Student: The target is a bacterial BppU N-terminal domain-containing protein: MADTIRLVKGDAKPVVILTLTDESTDSALDVSPSGTTVSVRFRKANTDTLLSTINCTNVTNGTDGKVQFDFSGGILDNVDAGQYEGEVVVTTSGAGTQTVYELLSFRVRDNLT

The starting nanobody, numbered sequentially, is: QVQLQESGGGLVQAGGSLRLSCAASGRTFRLNVMGWFRQAPGKEREFVAAVSLIGGSTYYADSVKGRFTISRDNAKNTVFLQMNSLKPEDTAVYYCAGQRFDIFNYDEEDYDYWGKGTQVTVSS

Here is the predicted structure of the unmutated complex.
Amino acid sequence: MADTIRLVKGDAKPVVILTLTDESTDSALDVSPSGTTVSVRFRKANTDTLLSTINCTNVTNGTDGKVQFDFSGGILDNVDAGQYEGEVVVTTSGAGTQTVYELLSFRVRDNLT
Amino acid sequence: QVQLQESGGGLVQAGGSLRLSCAASGRTFRLNVMGWFRQAPGKEREFVAAVSLIGGSTYYADSVKGRFTISRDNAKNTVFLQMNSLKPEDTAVYYCAGQRFDIFNYDEEDYDYWGKGTQVTVSS
């Protein structure tokens, strides 16, 4: 699987940049409007337990759909090696609507101290 | 969907130079990194060079540092690999590759899109 992001237990990195797609226009999703949030719901694969909701920030002004996140705040401190997933969620203020946009795949390994 | 197409390969004498090009088409707005890998007959594919399409940071394998230069056309989704001081051991199929994520790894597992490759042959 060429789209699995490799992680190291205990790291706050990598910084991951992803590009959100607007399927209706076949182009980047504009996330610049006020009240738009992008998050990644991080969990171990094949479990129902949410480990973290990771907030994304815009890489530029948001019109290019490029957002970034990392694993700061100790997200990877107490995870086991194995497969993980992230649901990318775009939330529109005032509408209460959440859109599950994309499922990210991760592989965590132990650090090699 | 992103398609990558290499060009510029060929036969060149040792000490010579060659410039490879890679053009991206399709949903190119999804790309954040473009780069090159190479595979010689009977060997594993290895990292050569990469450039971040946000910010422009460049990365090189140790074996090519100082001889190869990766660059991009800011107005187009095209990257170039200028290969100088070529050696017979640089002979390989060179593949263009692209990432949806900007993860600065030298590992091919981080790359989502691949070209078909272009042959570079360096004769002595």

Tutor: All structures and changes in binding here are predicted, not measured.

Student: The first round makes D110A and D112L in the binder's CDR3. D110 forms a salt bridge with target R6, while D112 grazes A2 and D3. Is the predicted effect on affinity positive, negative or null?

Tutor: Negative. The complex cannot be placed reliably. Losing the bridge may contribute, but the substitutions aren't separated.

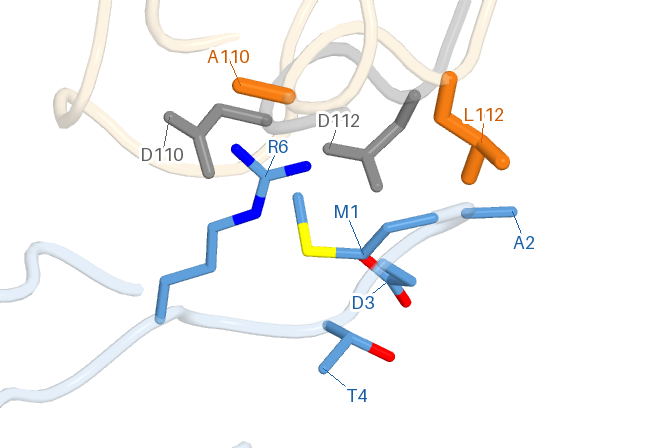
D110A and D112L near target A2, D3 and R6, with old side chains gray, new ones orange and target residues blue. The close-ups each come from a single predicted structure, whose polar contacts are dashed; the discussion ignores those that don't recur across predictions.

Student: How is modelled binding affected by F101I with Y111R in CDR3? F101 sits against target I5, V16, L18 and L104; Y111 brushes A2.

Tutor: Very negatively, with no dependable pose. Isoleucine may underfill that hydrophobic patch, though the arginine could also matter.

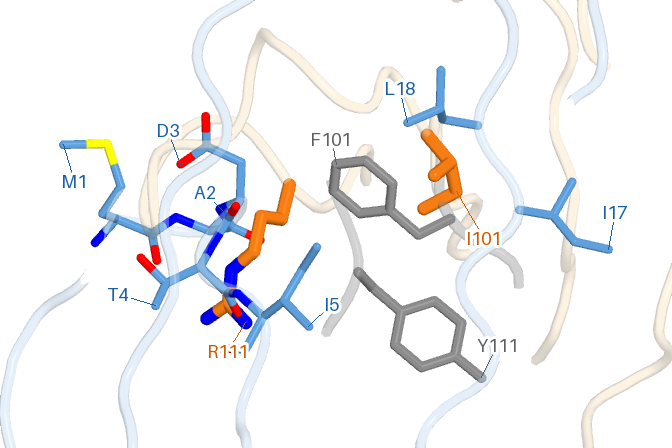
F101I and Y111R, overlaid on the parent's pose, near target A2, I5 and L18.

Student: Binder F104 has no lasting contact, and D110 pairs with target R6. Do F104Y and D110Q improve predicted binding?

Tutor: Yes, it goes up. Y104 lies against target R6 and P14 and hydrogen-bonds to R6's backbone, while Q110 bonds to T4's backbone. These contacts plausibly outweigh the lost bridge, though neither substitution earns credit alone. Both enter the parent sequence.

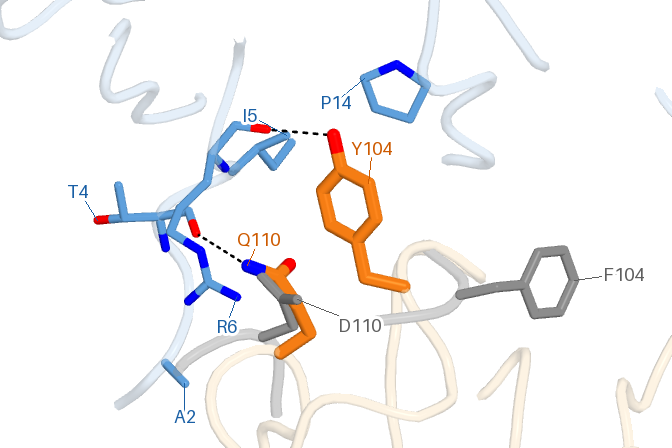
F104Y and D110Q near target T4, R6 and P14.

Student: In CDR1, F29 rests on target T19, T21, D26, S27 and A28, with a backbone hydrogen bond to K66. Would F29W be expected to bind differently from the parent sequence?

Tutor: Yes, more weakly. Tryptophan keeps the same contacts, so they don't explain the decline.

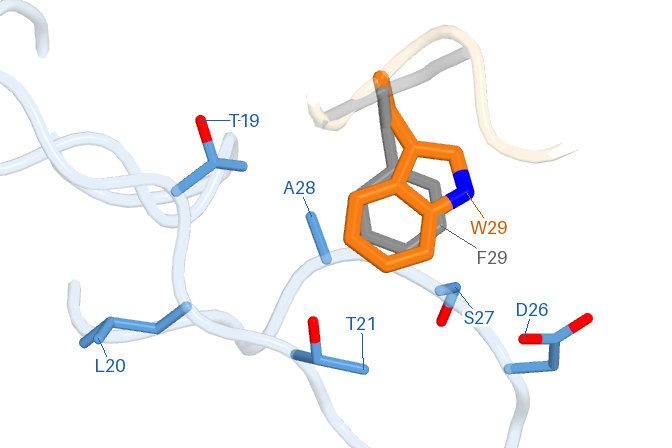
F29W beside target T19, T21 and D26 to A28.

Student: Binder D102 touches target I17, and Q110 bonds to T4's backbone. Is the computed effect of D102L with Q110F positive, negative or null?

Tutor: Strongly negative, and the binding arrangement becomes uncertain. Phenylalanine cannot make glutamine's side-chain hydrogen bond, but either substitution could be responsible.

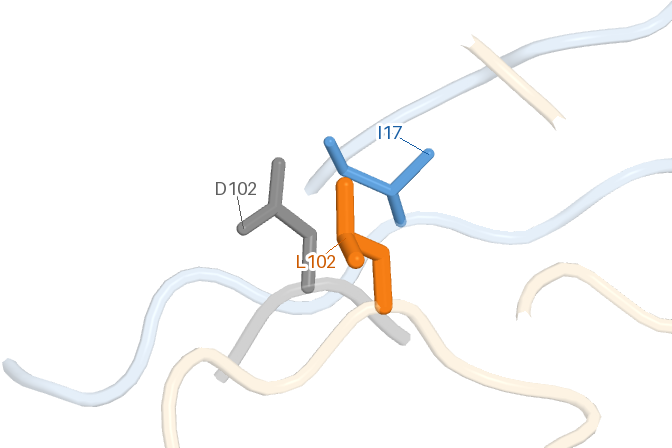
D102L beside target I17.

Student: CDR2's I54 leans on target V59 and K66, and D102 on I17. How do I54M and D102N affect predicted binding?

Tutor: Very negatively. No convincing pose emerges. Asparagine keeps aspartate's shape without its charge, and methionine is more flexible than isoleucine; either difference might count.

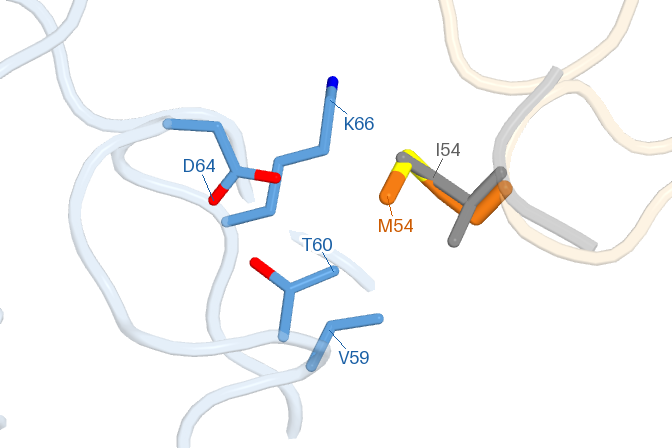
I54M near target V59 and K66.

Student: Binder L31 bonds through its backbone to target K66, and D107 forms a salt bridge with R6. Do L31F and D107P make the modelled binder any better?

Tutor: No, it binds far worse, without a reliable pose. Proline removes the charge and restricts the backbone, which could distort CDR3, although L31F's share is unknown.

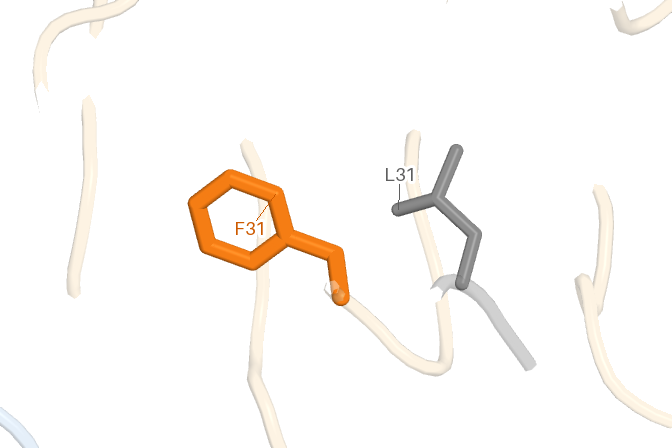
L31F, with no target residue close enough to be drawn.

Student: Back to F29, on target T19, T21 and D26 to A28. Would F29Y change predicted binding?

Tutor: Yes, it weakens. Y29 adds hydrogen bonds to target T19, D26 and S27, and binder R27 and R30 gain contacts, but the ring stops packing against T19. Perhaps the new bonds don't repay the cost of stripping water from polar groups.

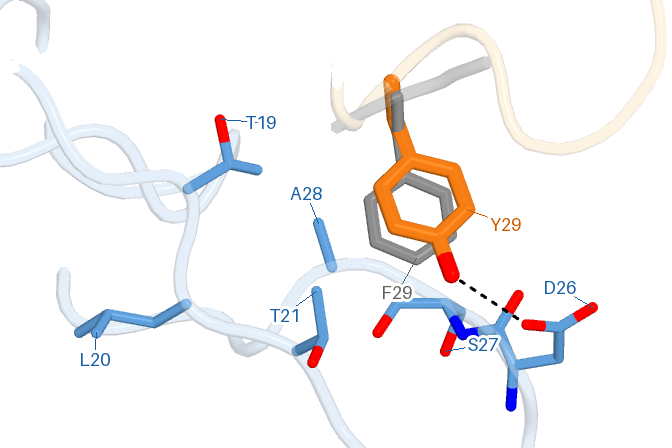
F29Y beside target T19, D26 and S27.

Student: F101 covers its hydrophobic patch and bonds backbone to backbone with target I17; D107 pairs with R6. Which way do F101I and D107S move computed affinity?

Tutor: Sharply down, with no settled pose. Both variants carrying F101I fare badly, suggesting the ring matters, but this one also sacrifices a salt bridge.

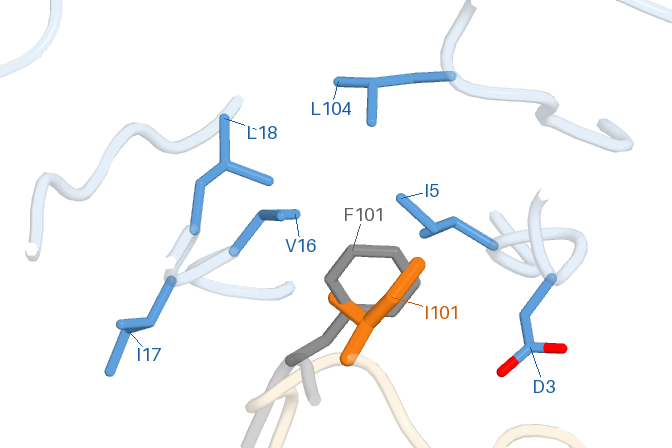
F101I near target I5, V16, L18 and L104.

Student: How is predicted binding affected by D102L alone, replacing the aspartate against target I17?

Tutor: Very negatively. Leucine shifts to target P14 and V16, while binder I103 loses I5 and P14, and N32 loses its bond to T19. Gains at binder R30, N32 and D112 don't compensate. Leucine may displace its neighbour, and since replacing D102 with asparagine also accompanies a decline, aspartate may help hold the loop's shape.

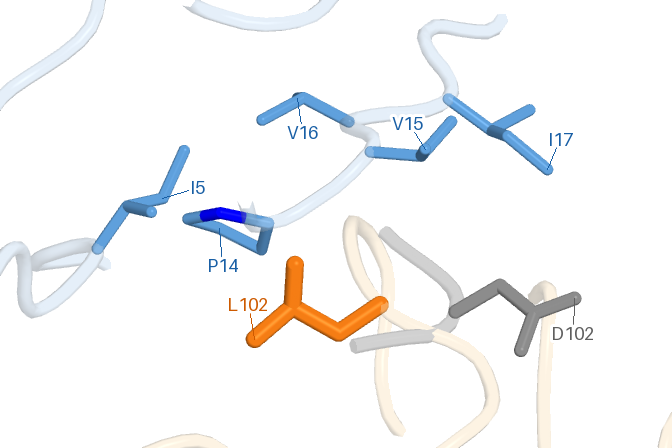
D102L near target P14, V16 and I17.

Student: CDR1's R27 forms salt bridges with target E23 and D26, and F101 occupies the patch around I5 and V16. Do R27N and F101W raise expected affinity?

Tutor: No, it falls steeply, and the pose is unresolved. Asparagine gives up the charge pairing and tryptophan may crowd the patch; their effects can't be disentangled.

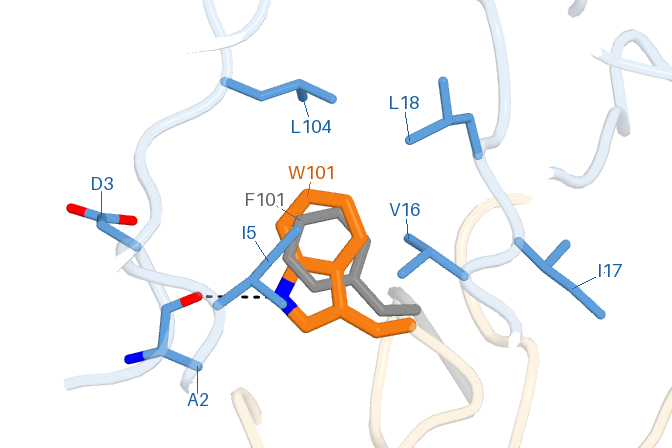
F101W near target I5, V16, L18 and L104.

Student: CDR1's N32 touches target I17 and hydrogen-bonds to T19 and K66, while Y111 just reaches A2. Would N32S with Y111Q bind any differently in the model?

Tutor: Yes, much more weakly, with no trustworthy placement. Serine may be too short for those bonds, or Y111 may support the binder's own loop.

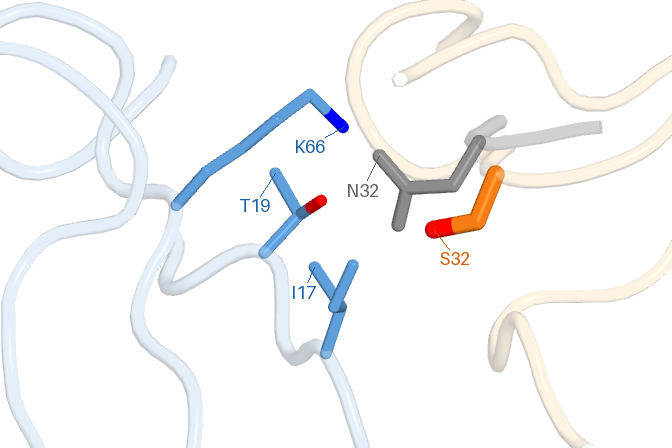
N32S near target I17, T19 and K66.

Student: CDR3's E109 forms a salt bridge with target R6. Is the predicted effect of E109R positive, negative or null?

Tutor: Negative. R109 puts a positive charge near R6, and binder D107 loses its bridge there too. Repulsion is the likely cause.

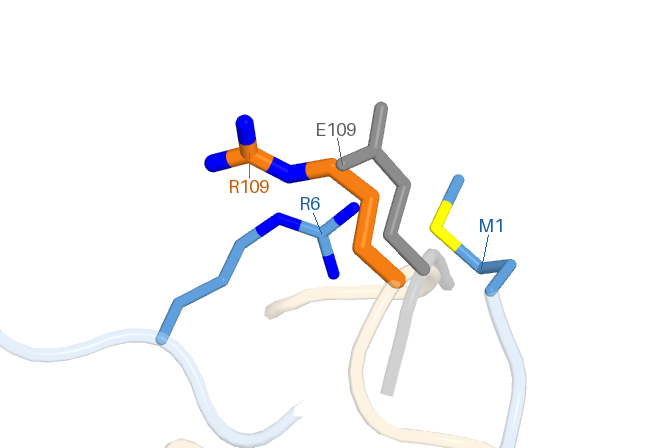
E109R beside target R6.

Student: What about F29W with D112S? F29 lies on target T19, T21 and D26 to A28, and D112 skims A2 and D3. How is computed binding affected?

Tutor: Positively, and both join the parent sequence. S112 hydrogen-bonds to target D3, and W29 adds bonds to T19 and T21, although binder L31 loses K66 and N32 loses I17. Because F29W alone does worse, D112S makes the difference in this background, probably by replacing an acid near D3 with a neutral hydrogen-bond donor.

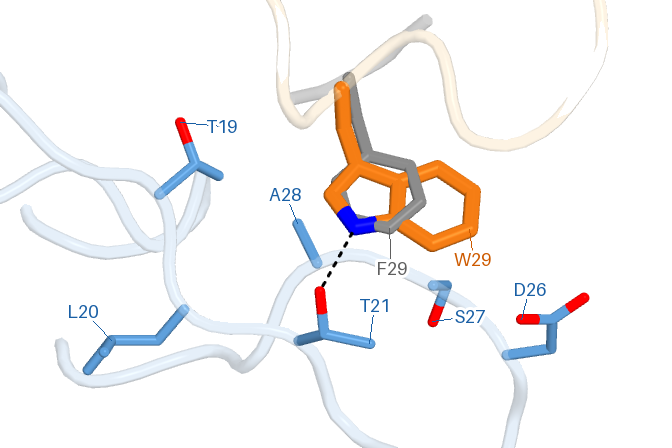
F29W beside target T19, T21 and D26 to A28.

Student: I54 now contacts target I17, V59 and K66. Does I54V improve predicted binding?

Tutor: Yes, and it is carried forward. Valine keeps I17 and K66 and gives up V59, while binder N32 regains I17. The smaller side chain may let the neighbouring loop settle closer.

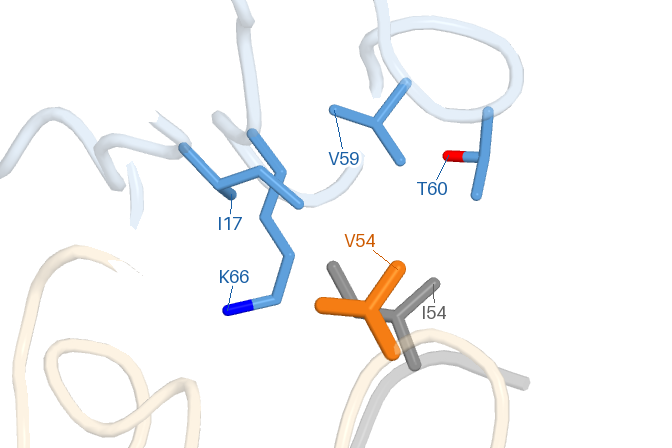
I54V near target I17, V59 and K66.

Student: CDR3's R100 forms a salt bridge with target E102, and Y111 now has no stable contact. Would R100Y with Y111V be expected to bind differently from the parent sequence?

Tutor: Yes, far more weakly. Y100 lies against E102 and hydrogen-bonds to it and to T19's backbone; V111 grazes D3. Binder D102 gains a backbone bond to I17, but W29 loses its bonds to T19 and T21, and N32 loses I17. Neutral contacts may substitute poorly for the salt bridge, though Y111V could contribute.

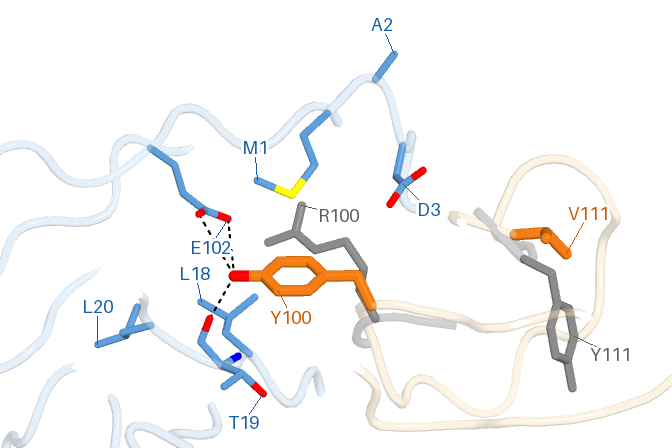
R100Y and Y111V near target D3, T19 and E102.

Student: Which design is best overall?

Tutor: The one carrying F29W, I54V, F104Y, D110Q and D112S. It is predicted to bind far better than the start, with a confidently modelled interface: QVQLQESGGGLVQAGGSLRLSCAASGRTWRLNVMGWFRQAPGKEREFVAAVSLVGGSTYYADSVKGRFTISRDNAKNTVFLQMNSLKPEDTAVYYCAGQRFDIYNYDEEQYSYWGKGTQVTVSS

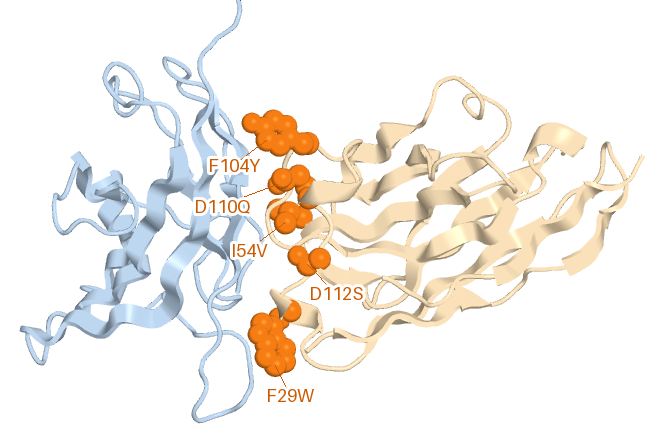
The final complex, target pale blue and binder pale orange, with side chains that differ from the start as orange spheres.

Student: What does this target want from a binder?

Tutor: The predictions favor a hydrophobic centre, with binder F101 and I103 covering the region around target I5 and V16, and aspartate kept at 102. Around it they favor complementary charges: binder R27 facing E23 and D26, R100 facing E102, and D107 and E109 facing R6.

Along the target's N-terminal stretch, they favor neutral hydrogen-bonding side chains: Y104, Q110 and S112. Near target I17, T19 and K66, they favor N32, a compact valine at 54 and an aromatic ring at 29, where tryptophan succeeds only alongside S112.

They disfavor leucine at 102, tyrosine at 29 and a positive charge at 109. Replacing F101 or Y111 also looks risky, though that evidence comes entirely from paired substitutions.